# Designing a minibinder for a Streptomyces barstar-domain protein

How can a small protein cover exposed hydrophobic side chains while accommodating the charged groups around them? That is the problem posed by this site on a barstar (barnase inhibitor) domain-containing protein from Streptomyces.

Target sequence: MSEFWESWVDPGDVISGLPLDPYFVHERRRREVVEEMARAGFDVQEVDLSGITTERELLVMLGRSFSAPDYYGKNWDALRDVLFEQGGRAAFRIALVFSSSDAFLRAQTHGFVRSVTLLQMLARDLSDVDEGCGQLEIFYLADWE

Starting binder, 92 residues: DEEALEIIEDFFQLVILYIERHGRKKKKLGKDEEDELKDRFEKFLKKHKDDDDEELLEEFMEFVLDILDEHGADPSPFIYFFRAVAELFLRR

Here is the predicted structure of the unmutated complex.
């Protein structure tokens, strides 16, 4: 656990020209993001948001990405518990790469903003030295312009 | 209106997280610092309670810019995200 925190990997050191987080990155850079994060030792989880219309649908997909148990409640508290339990067994580095993020943003604007905020809070909580057990980095891909 | 308020409430939380990571200090805000920012946001909400959605979002952007400047945080990535959200929200 202590060595994990000493080896923190800043995505800005791995990917050239990356803005500050939250990472809103153009879809054309998808392969670069996936390849460079994988090369840096991250477990890359790609999630297609093109069919997402609600926050709950996102939580369903995230449960699958993180191999949540059958009793997963499909809410933010439950997602937090899944990741903290995983980190309690072994520290992890996950790069969550959302494609077609603008589809969700258009479908439920508040739900998208809330999801960005809550994922950012989760990433912070996971990295907290006193209670942290993993590094979560999130990339929102779309044809941003 | 109610959805616009929910959006800026979530963005305000995101501003706190952004300051902690990209502000001058690059660490968690103390309870007093966070409470002060929350009090300022509550005053902002009271001041602008009668604004329409476009006016509210424009005033919120200026509110955020002042806070980011005070904490030495580069506003550019946050402004970019907020403008994208505001434009889509105001169009529909």
């Amino acid at each position: 656990m202590s060595e994990f925190w000493e080896s923190w990997v800043d995505p800005g050191d791995v990917i050239s020209g990356l803005p500050l987080d939250p990472y809103f990155v153009h879809e054309r850079r998808r392969r670069e993001v996936v390849e460079e994060m994988a090369r840096a030792g991250f477990d890359v989880q790609e999630v297609d948001l093109s069919g997402i219309t609600t926050e709950r649908e996102l939580l369903v997909m995230l449960g699958r990405s993180f191999s949540a148990p059958d009793y997963y409640g499909k809410n933010w508290d439950a997602l937090r518990d899944v990741l903290f339990e995983q980190g309690g067994r072994a520290a992890f580095r996950i790069a969550l790469v959302f494609s077609s993020s603008d589809a969700f943003l258009r479908a439920q604007t508040h739900g998208f903003v809330r999801s960005v905020t809550l994922l950012q809070m989760l990433a912070r909580d996971l990295s907290d030295v006193d209670e942290g057990c993993g590094q979560l980095e999130i990339f929102y891909l779309a044809d941003w312009e | 209106d109610e959805e616009a308020l929910e959006i800026i409430e979530d963005f305000f939380q995101l501003v706190i997280l952004y300051i902690e990571r990209h502000g001058r200090k690059k660490k968690k805000l103390g309870k007093d610092e966070e409470d002060e920012l929350k009090d300022r946001f509550e005053k902002f909400l009271k001041k602008h309670k009668d604004d329409d959605d476009e006016e509210l979002l424009e005033e919120f952007m200026e509110f955020v810019l002042d806070i980011l400047d005070e904490h030495g945080a580069d506003p550019s990535p946050f402004i970019y995200f907020f403008r994208a959200v505001a434009e889509l929200f105001l169009r529909r």

The binder's helices 1 and 4 face a largely helical target surface spanning L105 to R124, along with the target's nearby L20, D21 and F24. All structures and outcomes here are computed predictions, not laboratory measurements. Each round applies script-chosen mutations to the best binder so far, called the reference.

## Round 1

Q: Were the binder to carry E3S and P77M, how would it fare?

A: Likely on par with the reference, which stays. The longer M77 trades target L20 for P22 and F24, while S3 loses a marginal contact. Binder E2 gains hydrogen bonds to target T109, but binder I7 and L14 lose some packing, so the changes may cancel.

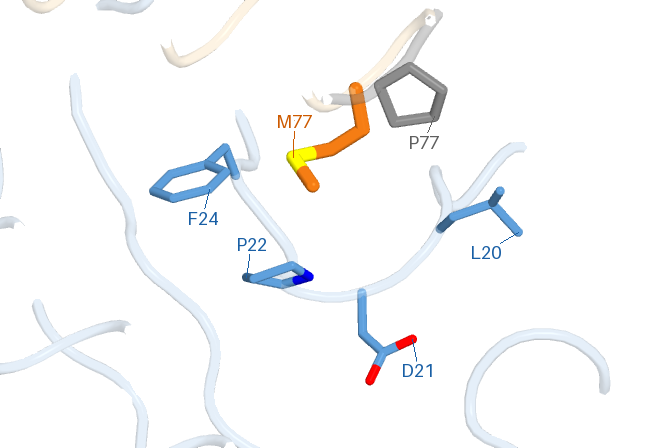
P77M near target L20, D21, P22 and F24, with the old side chain gray, the new one orange and target residues blue. Throughout, dashed lines are the polar contacts of just the one model drawn; a bond that most other predictions lack is treated as absent in the text.

## Round 2

Q: Would a variant with H22Q and F81L beat the reference?

A: Probably not; it is predicted to fall short and is dropped. Q22 loses histidine's contact with target L20 and hydrogen bond to D21. The smaller L81 keeps target F24 but no longer reaches F112 or V116. Either loss could matter.

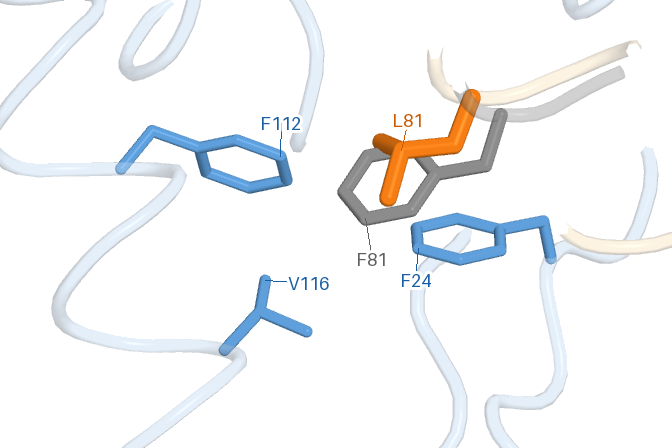
F81L with target F24, F112 and V116.

## Round 3

Q: Should we expect D10K and E20S to leave binding intact, or change it?

A: Change it, much for the worse in the prediction, so neither is kept. Binder D10 hydrogen-bonds to target H110 and lies against R114, while binder E20 forms a salt bridge with target R124. The variant cannot be placed reliably, so its contacts are unknown. Removing acids beside target arginines is a plausible cause.

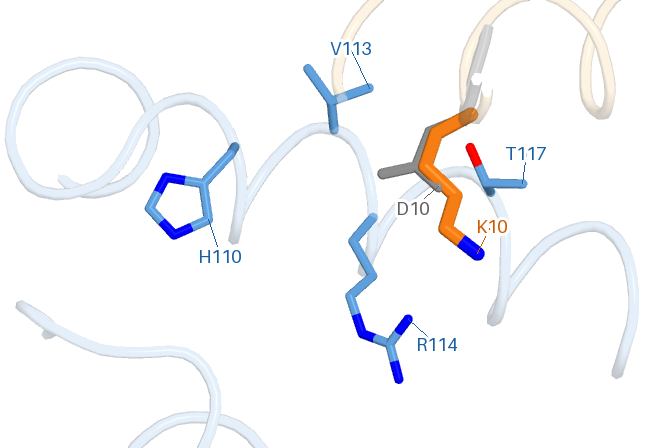
D10K with target H110, V113, R114 and T117.

## Round 4

Q: Do E6D and L88Y sacrifice binding strength?

A: No, predicted strength is preserved, and the reference stands. The shorter D6 still meets target H110, and Y88 rests against target L105 and R106 as leucine does. Both positions appear to tolerate a change in size.

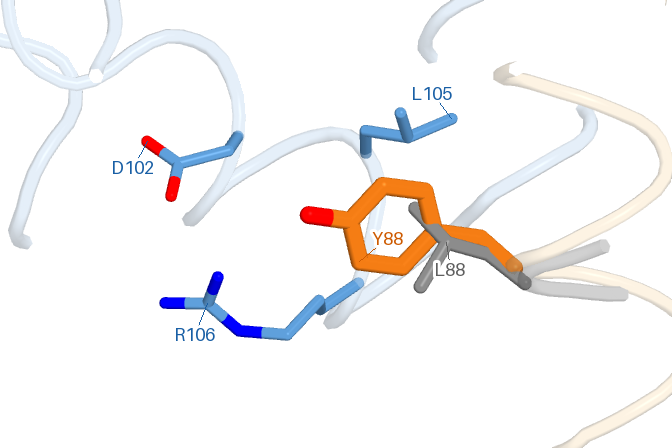
L88Y with target D102, L105 and R106.

## Round 5

Q: Is the F81L variant a stronger binder than the reference, or a weaker one?

A: Neither; its modelled binding is about equivalent, and F81 stays. Leucine again retains only target F24, so the ring's extra reach seems dispensable here. This points to H22Q, alone or in combination, as the liability in round 2.

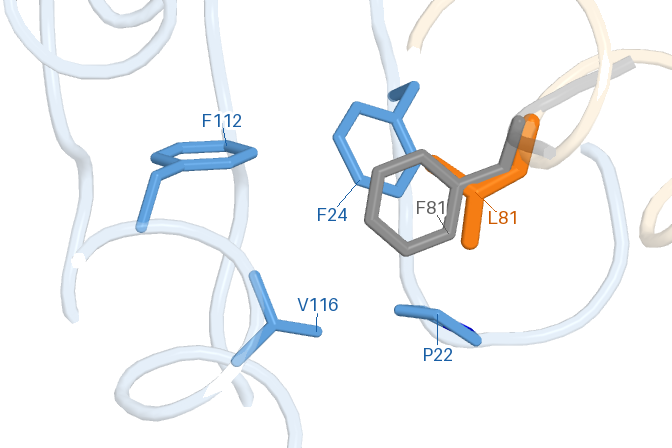
F81L with target P22, F24, F112 and V116.

## Round 6

Q: How would a binder carrying F89L fare?

A: Likely far better, and it becomes the reference. In helix 4, F89 only grazes target T109, whereas L89 settles against it. Hydrogen bonds also appear from binder E6 to target H110 and from binder Y80 to the target's E145 backbone, although binder P77 loosens from target L20. The smaller side chain may let the whole binder seat better.

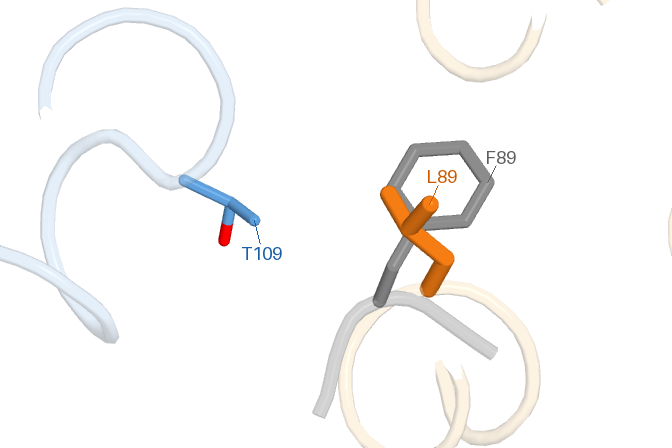
F89L beside target T109.

## Round 7

Q: Would adding H22Q and F81L beat this reference?

A: Probably not; it is predicted to fall far short and is discarded. Q22 loses target D21 and scarcely reaches L20, while L81 gives up target F112, V113 and V116. The hydrogen bond from binder E6 to target H110 also disappears. Losing histidine is again suspect, but F81L is untested alone on this background.

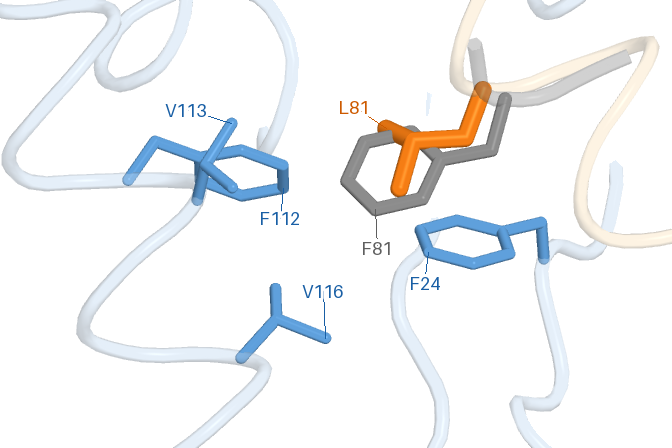
F81L with target F24, F112, V113 and V116.

## Round 8

Q: Should we expect E20Q to leave binding intact, or change it?

A: Change it, for the worse according to the prediction, so E20 stays. Glutamine is similar in size but uncharged, and the salt bridge with target R124 fades to a glancing contact. This single mutation suggests that the charge itself matters.

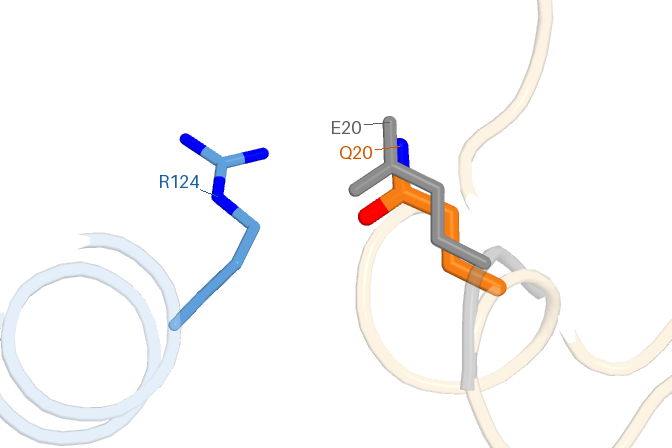
E20Q beside target R124.

## Round 9

Q: Do E3L and I7L sacrifice binding strength?

A: Yes, predicted strength drops sharply, and both are dropped. Early in helix 1, I7 sits against target T109 and H110, which binder E3 only brushes. No dependable bound arrangement emerges for the variant. Isoleucine's branching or glutamate's polarity may matter, but their effects cannot be separated.

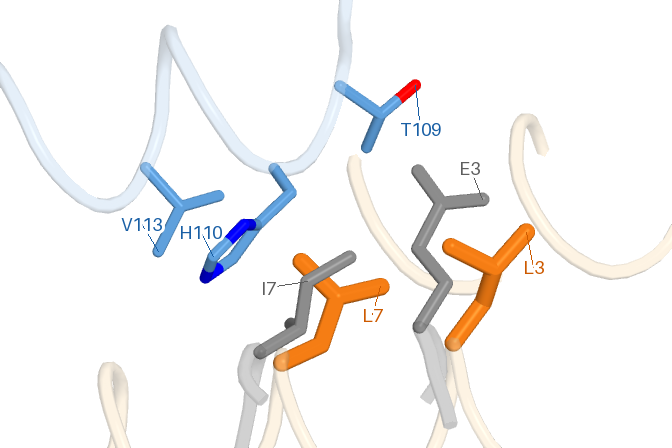
I7L and E3L with target T109, H110 and V113.

## Round 10

Q: Does Q13E give a stronger binder or a weaker one?

A: A weaker one, as modelled, so the reference is unchanged. Binder Q13 touches target T117 and M121, while E13 keeps only T117. A charged carboxylate may be a poorer neighbour for the nonpolar methionine.

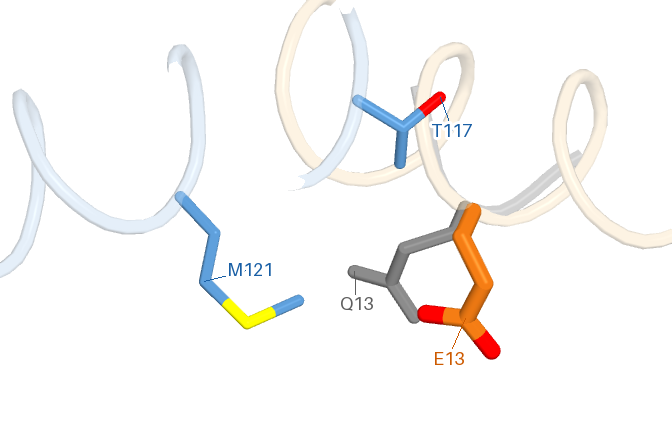
Q13E with target T117 and M121.

## Round 11

Q: Were the binder to carry Q13E, R21K, P77A and Y80T, how would it fare?

A: Likely better, and all four enter the reference. K21 keeps the salt bridge to target D21 but loses that to E137. A77 sits closer to target L20, T80 keeps target W144 without tyrosine's hydrogen bond, and E13 hardly contacts the target.

Binder Y18, H22 and D74 gain contacts along the target's L20–P22 loop, so a better fit there may outweigh the losses. No single mutation can take credit, and Q13E is unfavorable alone.

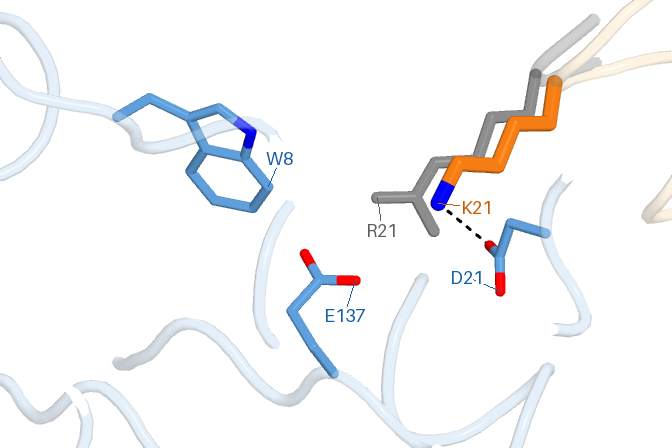
R21K with target W8, D21 and E137.

## Round 12

Q: Would a variant with E6K and E87K beat the reference?

A: Probably not; they are predicted to be even, and neither mutation is kept. K6 still touches target H110 despite the reversed charge. K87 removes an acid from beside target E145 but finds no lasting partner. Binder R92 loses its hydrogen bond to target T109, perhaps offsetting any relief from repulsion.

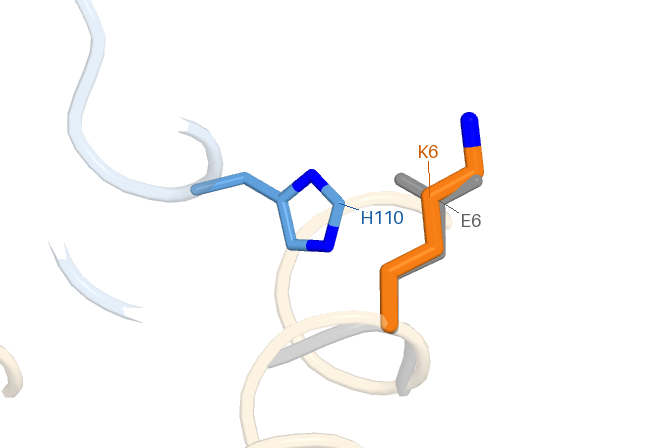
E6K beside target H110.

## Round 13

Q: Should we expect R83K to leave binding intact, or change it?

A: Leave it intact, the prediction says, and R83 stays. The arginine only skims target E145, and lysine makes no consistent contact, so there seems little to lose.

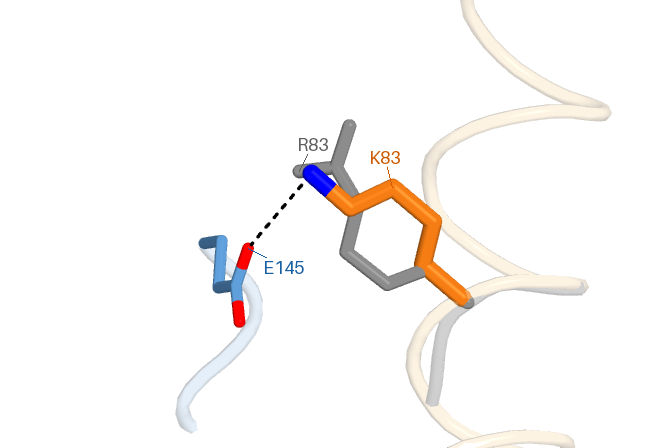
R83K near target E145.

## Round 14

Q: Do E6L and V85T sacrifice binding strength?

A: No, predicted strength improves, and both join the reference. L6 offers a nonpolar surface to target H110, which also accepts acidic and basic neighbours. T85 exchanges valine's packing against target V113 for light contact with L105, T109 and V113. The contacts do not clearly explain the gain, and neither mutation is tested alone.

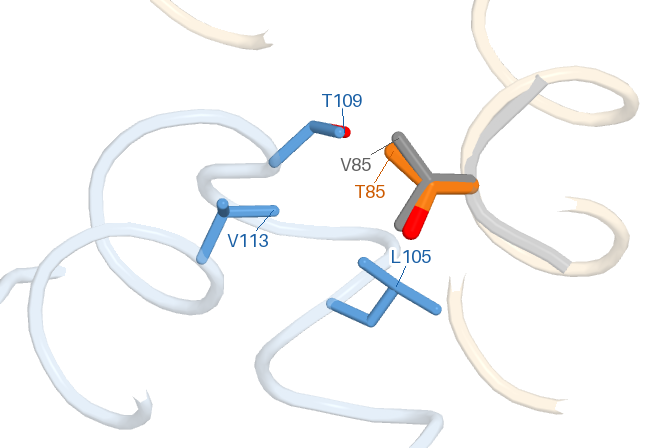
V85T with target L105, T109 and V113.

## Round 15

Q: Do L14Y and L89R give a stronger binder or a weaker one?

A: A far weaker one in the prediction, so both are discarded. Y14 leaves target T117 and Q120 for P22. R89 keeps target T109 and hydrogen-bonds to the R106 backbone, yet binder L6 and I7 lose target H110. The larger side chains may push helix 1 out of position.

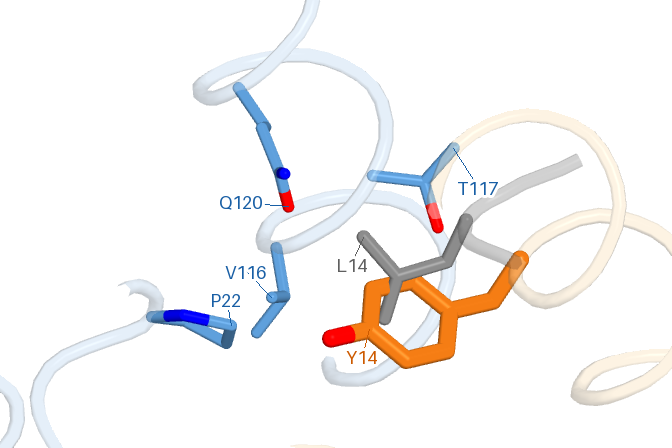
L14Y with target P22, V116, T117 and Q120.

## Round 16

Q: How would a binder carrying E13K, L17F, A77M and F81W fare?

A: Likely far worse, so the reference stands. K13 remains peripheral, and F17 and W81 keep their predecessors' target partners. M77 moves from target L20 to P22 and F24, while binder D74 loses target L20 and binder T80 loses target W144. Combined bulk may crowd the interface, though P77M is tolerated in round 1.

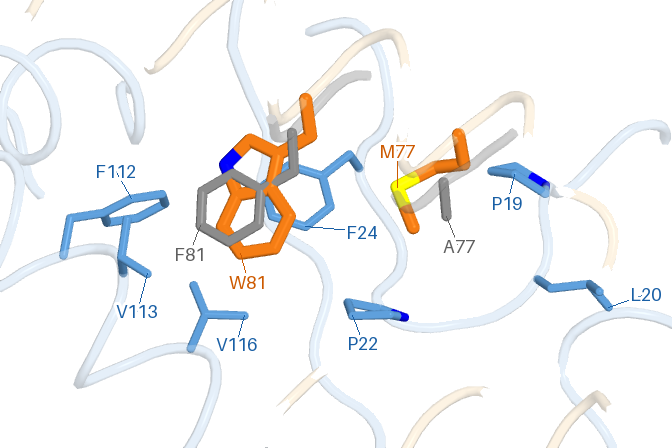
F81W and A77M with target L20, P22, F24, F112, V113 and V116.

## What this target wants

The best design comes from round 14 and carries E6L, Q13E, R21K, P77A, Y80T, V85T and F89L. It is predicted to bind far better than the start, with a confidently modelled interface.

Final binder: DEEALLIIEDFFELVILYIEKHGRKKKKLGKDEEDELKDRFEKFLKKHKDDDDEELLEEFMEFVLDILDEHGADPSAFITFFRATAELLLRR

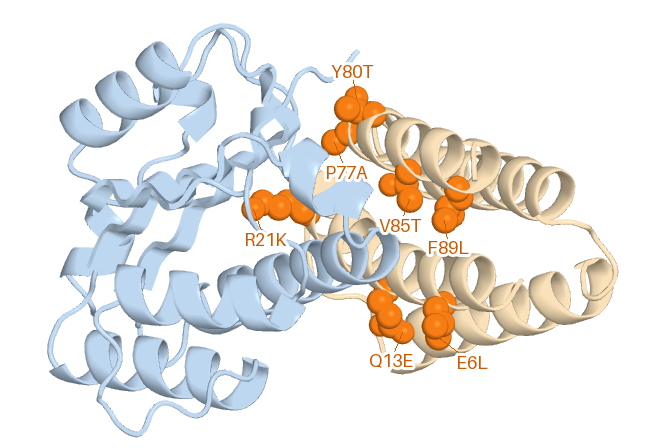
The final complex, with the target pale blue, the binder pale orange and side chains that differ from the start as orange spheres.

In helix 1, the predictions favor an acid at binder position 20 for target R124. They also support keeping D10 by target H110 and R114, and H22 with a positive residue at 21 by target D21. Binder I7, F11, L14 and L17 supply nonpolar contacts along the target helix, although none is changed alone.

In helix 4, the clearest predicted preference is leucine over phenylalanine at 89, against target T109. Binder F81 covers the hydrophobic patch around target F24 and F112, though leucine can suffice. Small residues at 77, 80 and 85 accompany gains, while binder positions 6, 83, 87 and 88 appear tolerant.

The predictions argue against removing the helix 1 acids that face target arginines, pairing E3L with I7L, giving up H22, or enlarging several interface side chains at once.